# Tuning a nanobody against a Paenibacillus core-binding domain protein

Our target is a core-binding (CB) domain-containing protein from an unclassified Paenibacillus, possibly just one domain of it: MTDFDFQVDNFMLFCSSKNLSRKTMASYEQALKLFGQYLKQQFKIEEVTKVQTGHIRQYIKYLRERGKYTVVSTEESKEVNHPESRSDFKKDISTATIANYVRNIKVFFNYLHDVEKEIPKNPLTNVESPKIERKIKKTLAP

Our starting binder is a nanobody: EVQLVESGGGVVQPGGSLRLSCVASRIDLEDRQTAWYRQTPGNQRDWLATIFENGSTDYADSVKGRFTVSRDNAKNTVYLQMNSLRPEDTALYYCRDLMDGYWGQGTLVTVSS

Co-folded model of the target and the binder:
Amino acid sequence: MTDFDFQVDNFMLFCSSKNLSRKTMASYEQALKLFGQYLKQQFKIEEVTKVQTGHIRQYIKYLRERGKYTVVSTEESKEVNHPESRSDFKKDISTATIANYVRNIKVFFNYLHDVEKEIPKNPLTNVESPKIERKIKKTLAP
Amino acid sequence: EVQLVESGGGVVQPGGSLRLSCVASRIDLEDRQTAWYRQTPGNQRDWLATIFENGSTDYADSVKGRFTVSRDNAKNTVYLQMNSLRPEDTALYYCRDLMDGYWGQGTLVTVSS
């Protein structure tokens, strides 16, 4: 068990102690496990203290480039595969999905920095999430 | 454009109380984690308190028992109730959306006799 994996487990226990919903906790766990795998594979990072802003920005780029490869595969699917096959094309690399992963990673690092004091600086402080189209509730809209 | 607007700052005597408000537009605070920070000149912003989407809360040791964070979902507003204020609580107070990193512009609290 790496330090990163250990801290994710502690975060999940923290979320459970705050009675966060099953959907929220599943979303956190998915995003954090994928990010942890990326950090280990690409940078050999196994400790939360070693995570830097640059690693996070590269992860966002990696997620976006996966989407580009998927889009290219869709074009090939149009030419090579039947339209039915294209209907099963995964959409989990959309801008909305990337935004959700980034938000969940931000929540985790806020926890590490603010609540647990496990890291001296929060590497996500200045990382912006992809833009979100959330205007359906206009309770205080300009 | 998402906006967070803090208000309720002012001048208060030691031992006094203030309630800060953070009103959000184009983002619903109900489904999010919102936190309060404060900053004195020459220092970085210090975390004070967080309210989670389900209404549970967490506090920095420096303010536990004196500050209370709450949320009114109907008004899309997060509050910071500050009691037993001390001169060292003098700072610019910010609310922040932890999920996307939005900051308000801050509201000034001055505790002085």
């Amino acid at each position: 068990m790496t330090d990163f994996d250990f801290q994710v487990d502690n975060f999940m226990l923290f979320c459970s102690s705050k009675n966060l919903s099953r959907k929220t906790m599943a979303s956190y766990e998915q995003a954090l496990k994928l990010f942890g795998q990326y950090l280990k594979q690409q940078f050999k990072i196994e400790e939360v203290t070693k995570v830097q802003t640059g690693h996070i920005r590269q992860y966002i780029k990696y997620l976006r480039e996966r989407g580009k490869y998927t889009v290219v595969s869709t074009e090939e699917s149009k030419e090579v595969n039947h339209p039915e096959s294209r209907s099963d094309f995964k959409k989990d690399i959309s801008t909305a999905t990337i935004a959700n992963y980034v938000r969940n990673i931000k929540v985790f690092f806020n926890y590490l920095h603010d609540v647990e004091k496990e890291i001296p600086k929060n590497p996500l402080t200045n990382v912006e999430s992809p833009k979100i189209e959330r205007k359906i509730k206009k309770t205080l809209a300009p | 454009e998402v906006q967070l607007v803090e208000s309720g700052g002012g001048v208060v005597q030691p031992g006094g109380s203030l309630r800060l408000s953070c009103v959000a537009s184009r983002i619903d605070l109900e489904d999010r984690q919102t936190a309060w920070y404060r900053q004195t000149p020459g220092n970085q912003r210090d975390w004070l308190a967080t309210i989670f989407e389900n209404g549970s809360t967490d506090y920095a040791d420096s303010v536990k028992g004196r500050f209370t964070v709450s949320r009114d979902n109907a008004k899309n507003t997060v509050y910071l109730q500050m009691n037993s204020l001390r001169p060292e609580d003098t700072a610019l107070y910010y609310c922040r959306d932890l999920m996307d990193g939005y900051w308000g512009q801050g509201t000034l609290v001055t505790v002085s006799s």

The site is mostly helical. On the target, F14, K18, N19 and L20 meet the nanobody's CDR2 loop, where binder F52 rests against F14 and L20. Another target stretch carries R103, K106, V107, N110, D114 and V115. CDR3 lies near its positively charged beginning, while binder framework residues Y37 and W47 meet its far end. From CDR1, Q33 hydrogen-bonds to target Y28.

We number residues sequentially along each chain, without an antibody numbering scheme. Nothing here is measured in a lab: the structures are computed, and each effect is judged by how a model rates the predicted interface.

## N54T and S56Y

We begin with two CDR2 swaps, N54T and S56Y, and predicted affinity decreases. In the starting design, binder N54 hydrogen-bonds to the backbone of target K18 and N19 and leans on L20, while binder S56 sits against K18. Threonine may not reach those backbone groups, and tyrosine may crowd the spot. But the mutant cannot be placed reliably on the target, and we cannot separate the two effects.

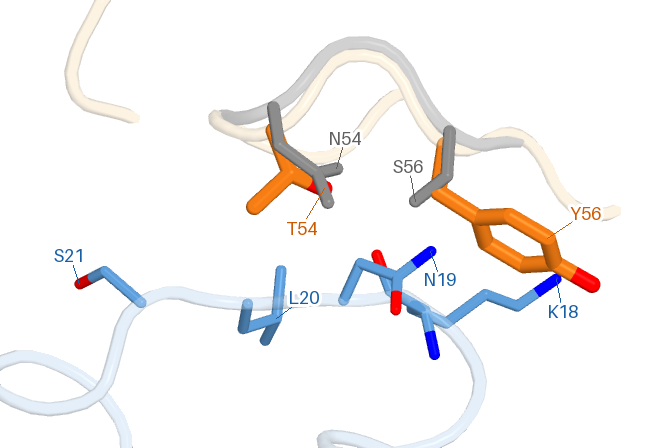
N54T and S56Y laid onto the earlier pose, with old side chains in gray, new ones in orange, and target K18, N19, L20 and S21 in blue. Throughout, dashed lines are the polar contacts of just the one model drawn; the text counts only contacts that most of the models share.

## D58I and D100L

With D58I in CDR2 and D100L in CDR3, the modelled interface deteriorates sharply. Binder D58 only grazes target F14, K18 and V115, whereas binder D100 hydrogen-bonds to target S129. Leucine's side chain cannot make that bond, and both swaps remove negative charge near basic target residues. Either loss could matter, though we have no trustworthy pose to check.

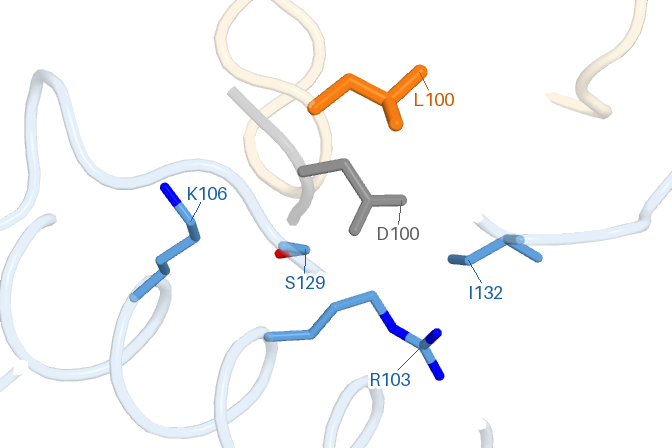
D100L laid onto the earlier pose, among target R103, K106, S129 and I132.

## T57P and D100P

The mutant with two prolines, T57P and D100P, is predicted to bind far worse. Binder T57 normally hydrogen-bonds to target K18 through its backbone. Proline restricts the backbone and has no amide hydrogen, so it could disturb that bond, while at binder position 100 it removes the group that bonds to target S129. The new contacts are uncertain.

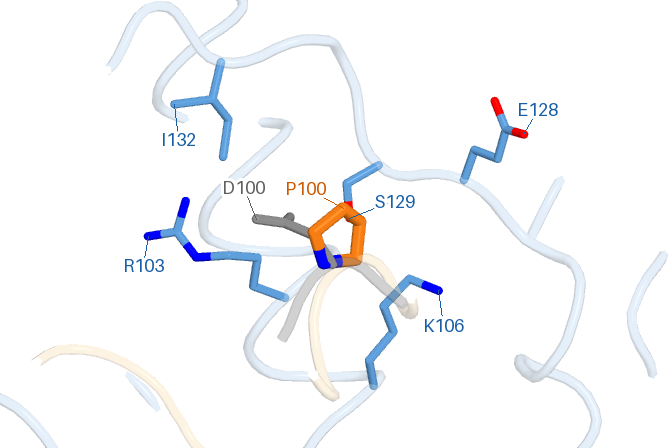
D100P superimposed on the earlier pose, near target R103, K106, E128 and S129.

## R96L

Now a single CDR3 swap, R96L: predicted affinity decreases steeply. Binder R96 only brushes target N110 and T125, so its contacts hardly explain a loss this large, and the mutant finds no convincing placement. Perhaps this position needs a long, polar or positive side chain.

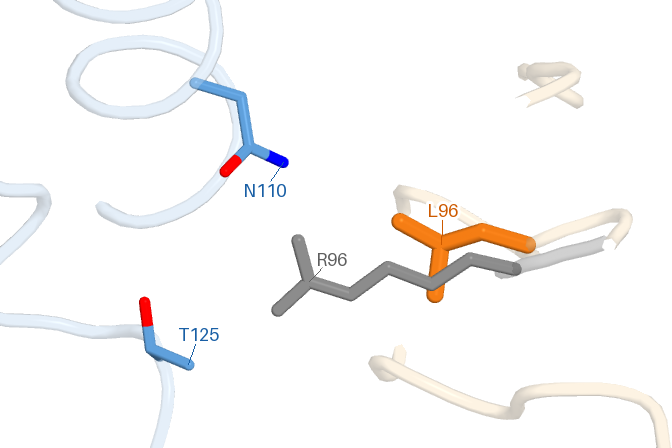
R96L beside target N110 and T125.

## E53P and D100N

Combine E53P with D100N, and the modelled interface deteriorates badly. Binder E53 originally rests on target L20. At binder position 100, asparagine could in principle still bond to target S129, but it gives up the charge. Without a dependable pose, this pair cannot tell us which swap does the harm.

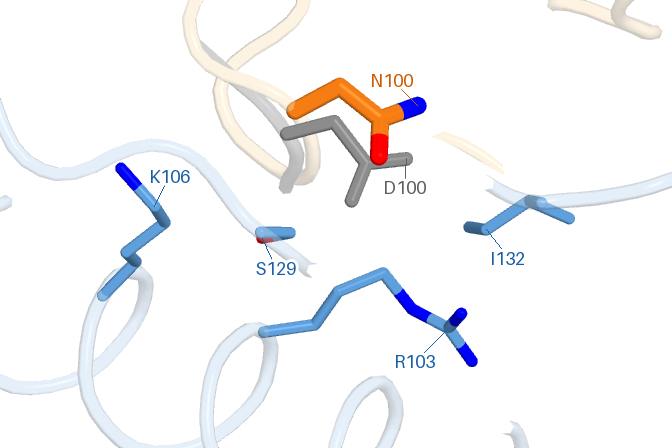
D100N laid onto the earlier pose, with target R103, K106, S129 and I132.

## E53P

On its own, E53P is also predicted to bind far worse than the starting design. So the proline is enough to do the damage, and the effect of D100N remains open. Again the placement is uncertain, but proline plausibly distorts CDR2, disturbing both the contact with target L20 and the hydrogen bonds of neighbouring binder N54.

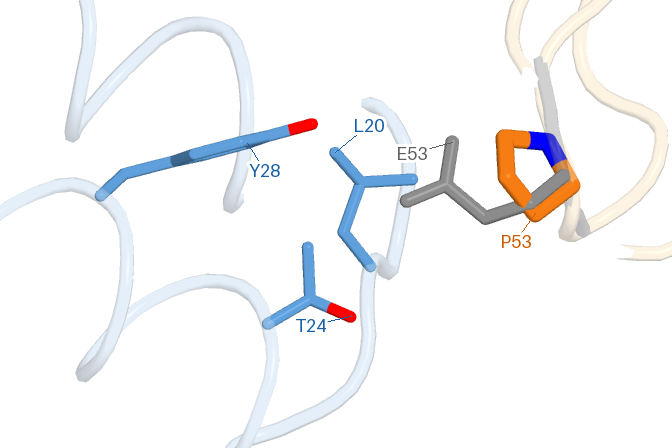
E53P superimposed on the earlier pose, near target L20, T24 and Y28.

## L98T and D100T

Back in CDR3, L98T and D100T bring a large decrease in predicted affinity. Binder L98 lightly touches target K106 and N110, and binder D100 bonds to target S129. Threonine branches close to the backbone, so a pair might reshape the loop as well as removing a charge. We have no reliable structure to confirm that.

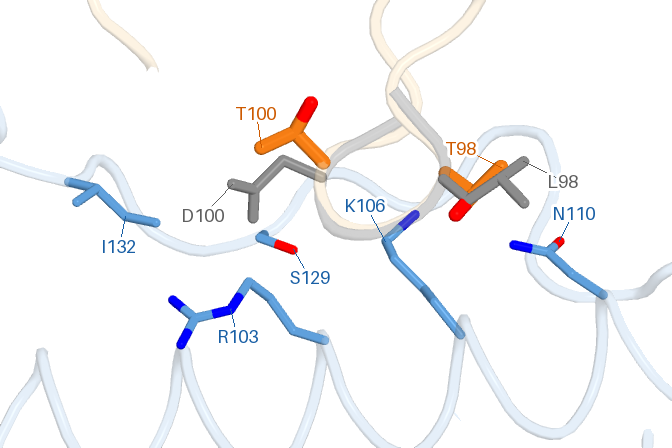
L98T and D100T laid onto the earlier pose, with target R103, K106, N110 and S129.

## M99F

With M99F, the nanobody is predicted to bind worse. Binder M99 lies against target R103. Flexible methionine can mould itself along an arginine, and a rigid ring may fit less easily, although where the ring ends up is unclear.

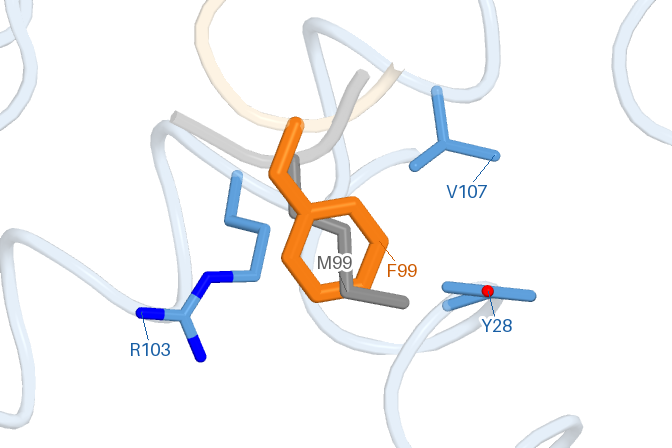
M99F near target Y28, R103 and V107.

## D31S

Over in CDR1, D31S leaves predicted affinity essentially unchanged. Neither aspartate nor serine keeps a contact with the target, which fits the result. The starting design is still the best design so far.

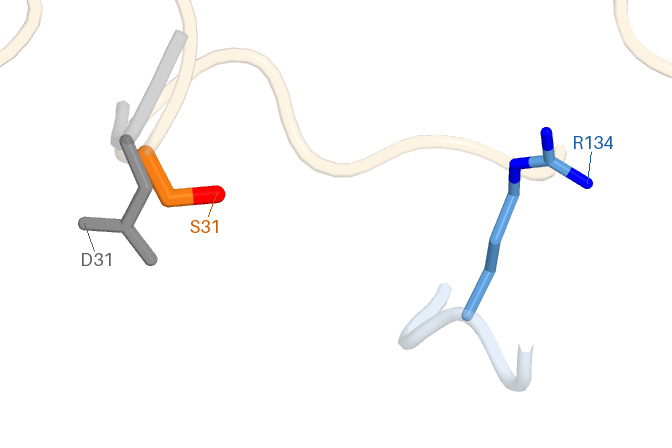
D31S, shown with target R134.

## E53G and D58W

The modelled interface deteriorates with E53G and D58W. Glycine removes the binder side chain next to target L20 and loosens the loop. Tryptophan adds considerable bulk where binder D58 just skims target F14, K18 and V115. Either could be responsible, and the mutant has no well-defined position on the target.

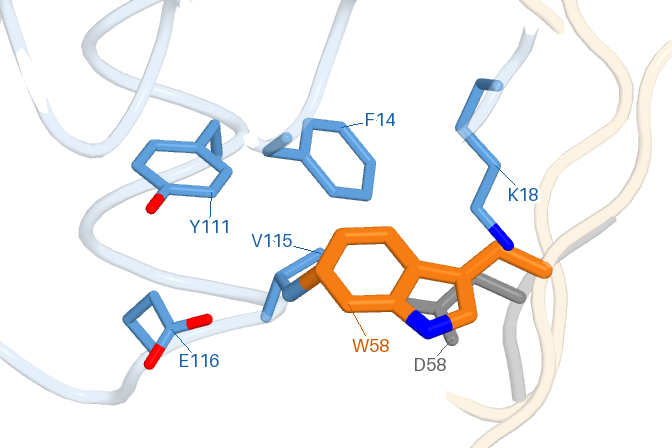
D58W among target F14, K18, Y111, V115 and E116.

## R26K

The conservative CDR1 swap R26K is predicted to bind about as well as before. Binder R26 has a glancing contact with target R134, and lysine has no lasting contact, so that encounter probably contributes little. We keep the starting design.

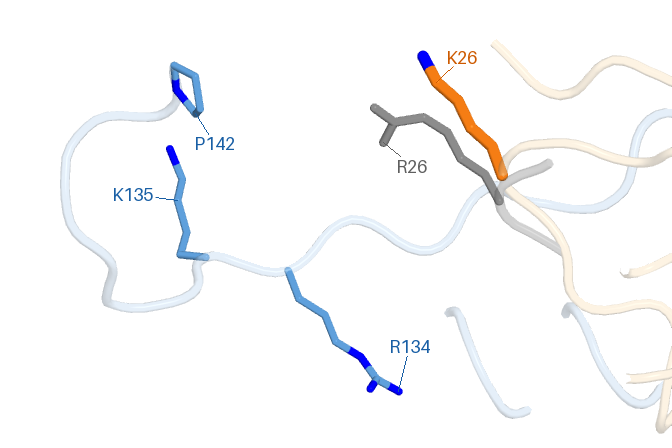
R26K with target R134, K135 and P142.

## G101D

With G101D in CDR3, predicted affinity increases greatly. The glycine has no stable target contact, but the aspartate forms a salt bridge with target K106. Binder R96 also gains a hydrogen bond to target N110 and a salt bridge with target D114. A reasonable inference is that the new charge pair seats the whole loop against the helix. This mutant becomes the best design so far.

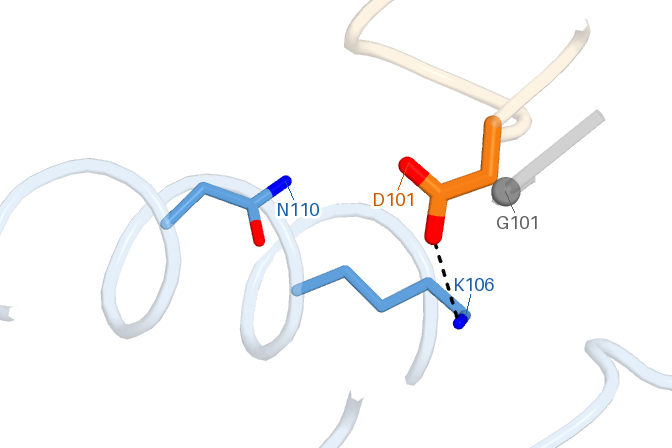
G101D beside target K106 and N110.

## R26L and R96K

On top of G101D come R26L and R96K, and the modelled interface improves substantially. Binder position 26 holds no contact before or after. Binder K96 keeps the hydrogen bond to target N110 but loses arginine's salt bridge with target D114. Meanwhile, binder L98 settles against target N110, binder M99 reaches target V107, and binder D100 recovers its original bond to target S129.

The slimmer lysine may let CDR3 fit more closely, which could outweigh a lost salt bridge. The contacts point to position 96, but the swaps arrive together, and we carry both forward.

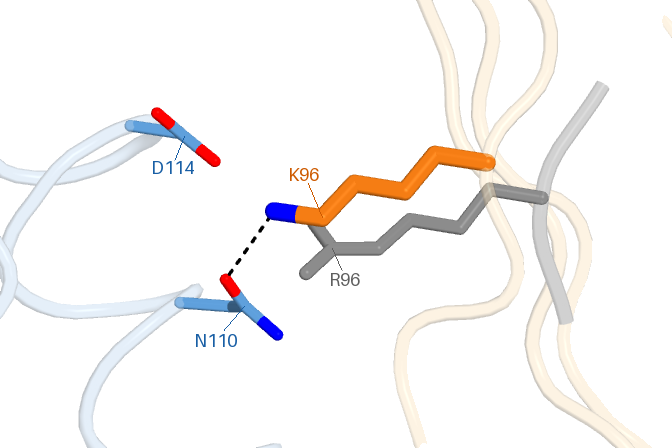
R96K beside target N110 and D114.

## E30L and D58R

Adding E30L and D58R gives a mutant predicted to bind far worse. Binder position 30 has no persistent target contact with either residue. In the best design so far, binder D58 now presses against target F14 and K18 and forms a salt bridge with K18.

Arginine keeps that packing, adds target V115, and pairs with target E116 instead. Binder E53 even gains a hydrogen bond to target Y28. So added contacts are no guarantee of improvement. Putting a positive charge beside target K18 is a plausible cause, though E30L may contribute. We keep neither swap.

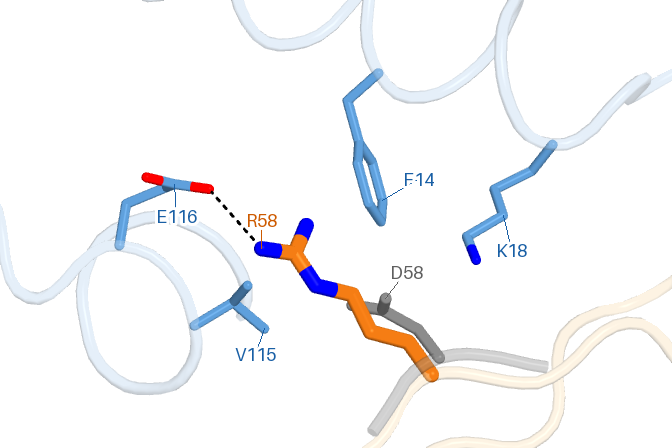
D58R among target F14, K18, V115 and E116.

## L26R and T57S

L26R restores the original arginine, T57S trims a methyl group, and predicted affinity holds about level. Binder position 26 still makes no regular contact, and binder S57 preserves the backbone hydrogen bond to target K18. Unless these swaps cancel each other, this supports R96K as the source of the earlier gain. The best design so far stays as it is.

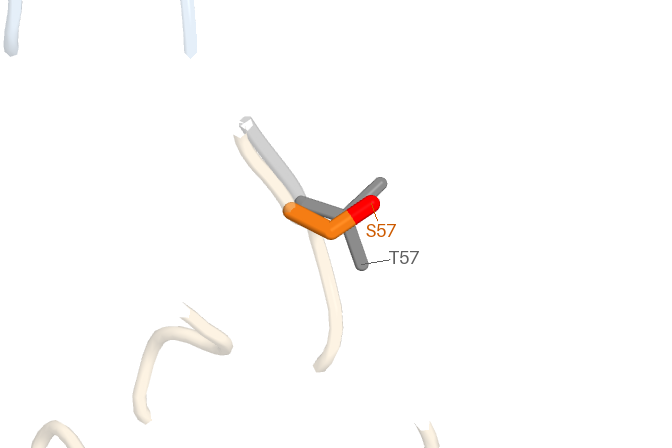
T57S, with no target residue close enough to be drawn.

## R26L, R96K and G101D together

The overall best design carries R26L, R96K and G101D. Its interface is confidently modelled, and it is predicted to bind far better than the start.

Here is its sequence: EVQLVESGGGVVQPGGSLRLSCVASLIDLEDRQTAWYRQTPGNQRDWLATIFENGSTDYADSVKGRFTVSRDNAKNTVYLQMNSLRPEDTALYYCKDLMDDYWGQGTLVTVSS

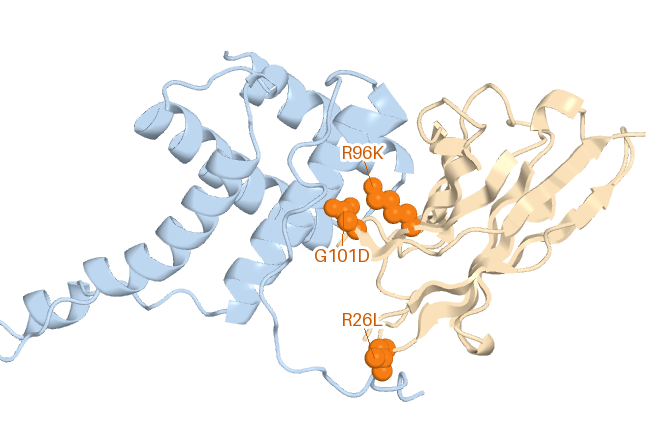
The whole complex, with the target in pale blue, the binder in pale orange, and R26L, R96K and G101D as orange spheres.

So what does this target want? In CDR3, the predictions favor acidic side chains facing its basic helix: binder D101 pairs with target K106, and binder D100 pairs with target R103 while bonding to S129. They appear to favor lysine at binder position 96, bonding to target N110. Between these, nonpolar L98 and flexible M99 lie along target N110, R103 and V107.

In CDR2, the favored design surrounds target K18. Small polar residues N54, S56 and T57 supply hydrogen bonds, acidic D58 supplies the opposite charge, and aromatic F52 also covers target F14 and L20. Elsewhere, binder Q33 bonds to target Y28, and aromatic Y37 and W47 cover the patch at target D114 and V115. Those three and F52 are never swapped, so their importance rests on contacts alone.

Binder positions 26 and 31 look tolerant. The predictions argue against proline at 53, leucine at 96 and phenylalanine at 99. They also favor keeping the aspartates at 58 and 100, with the caution that every mutant replacing either one carries a second swap.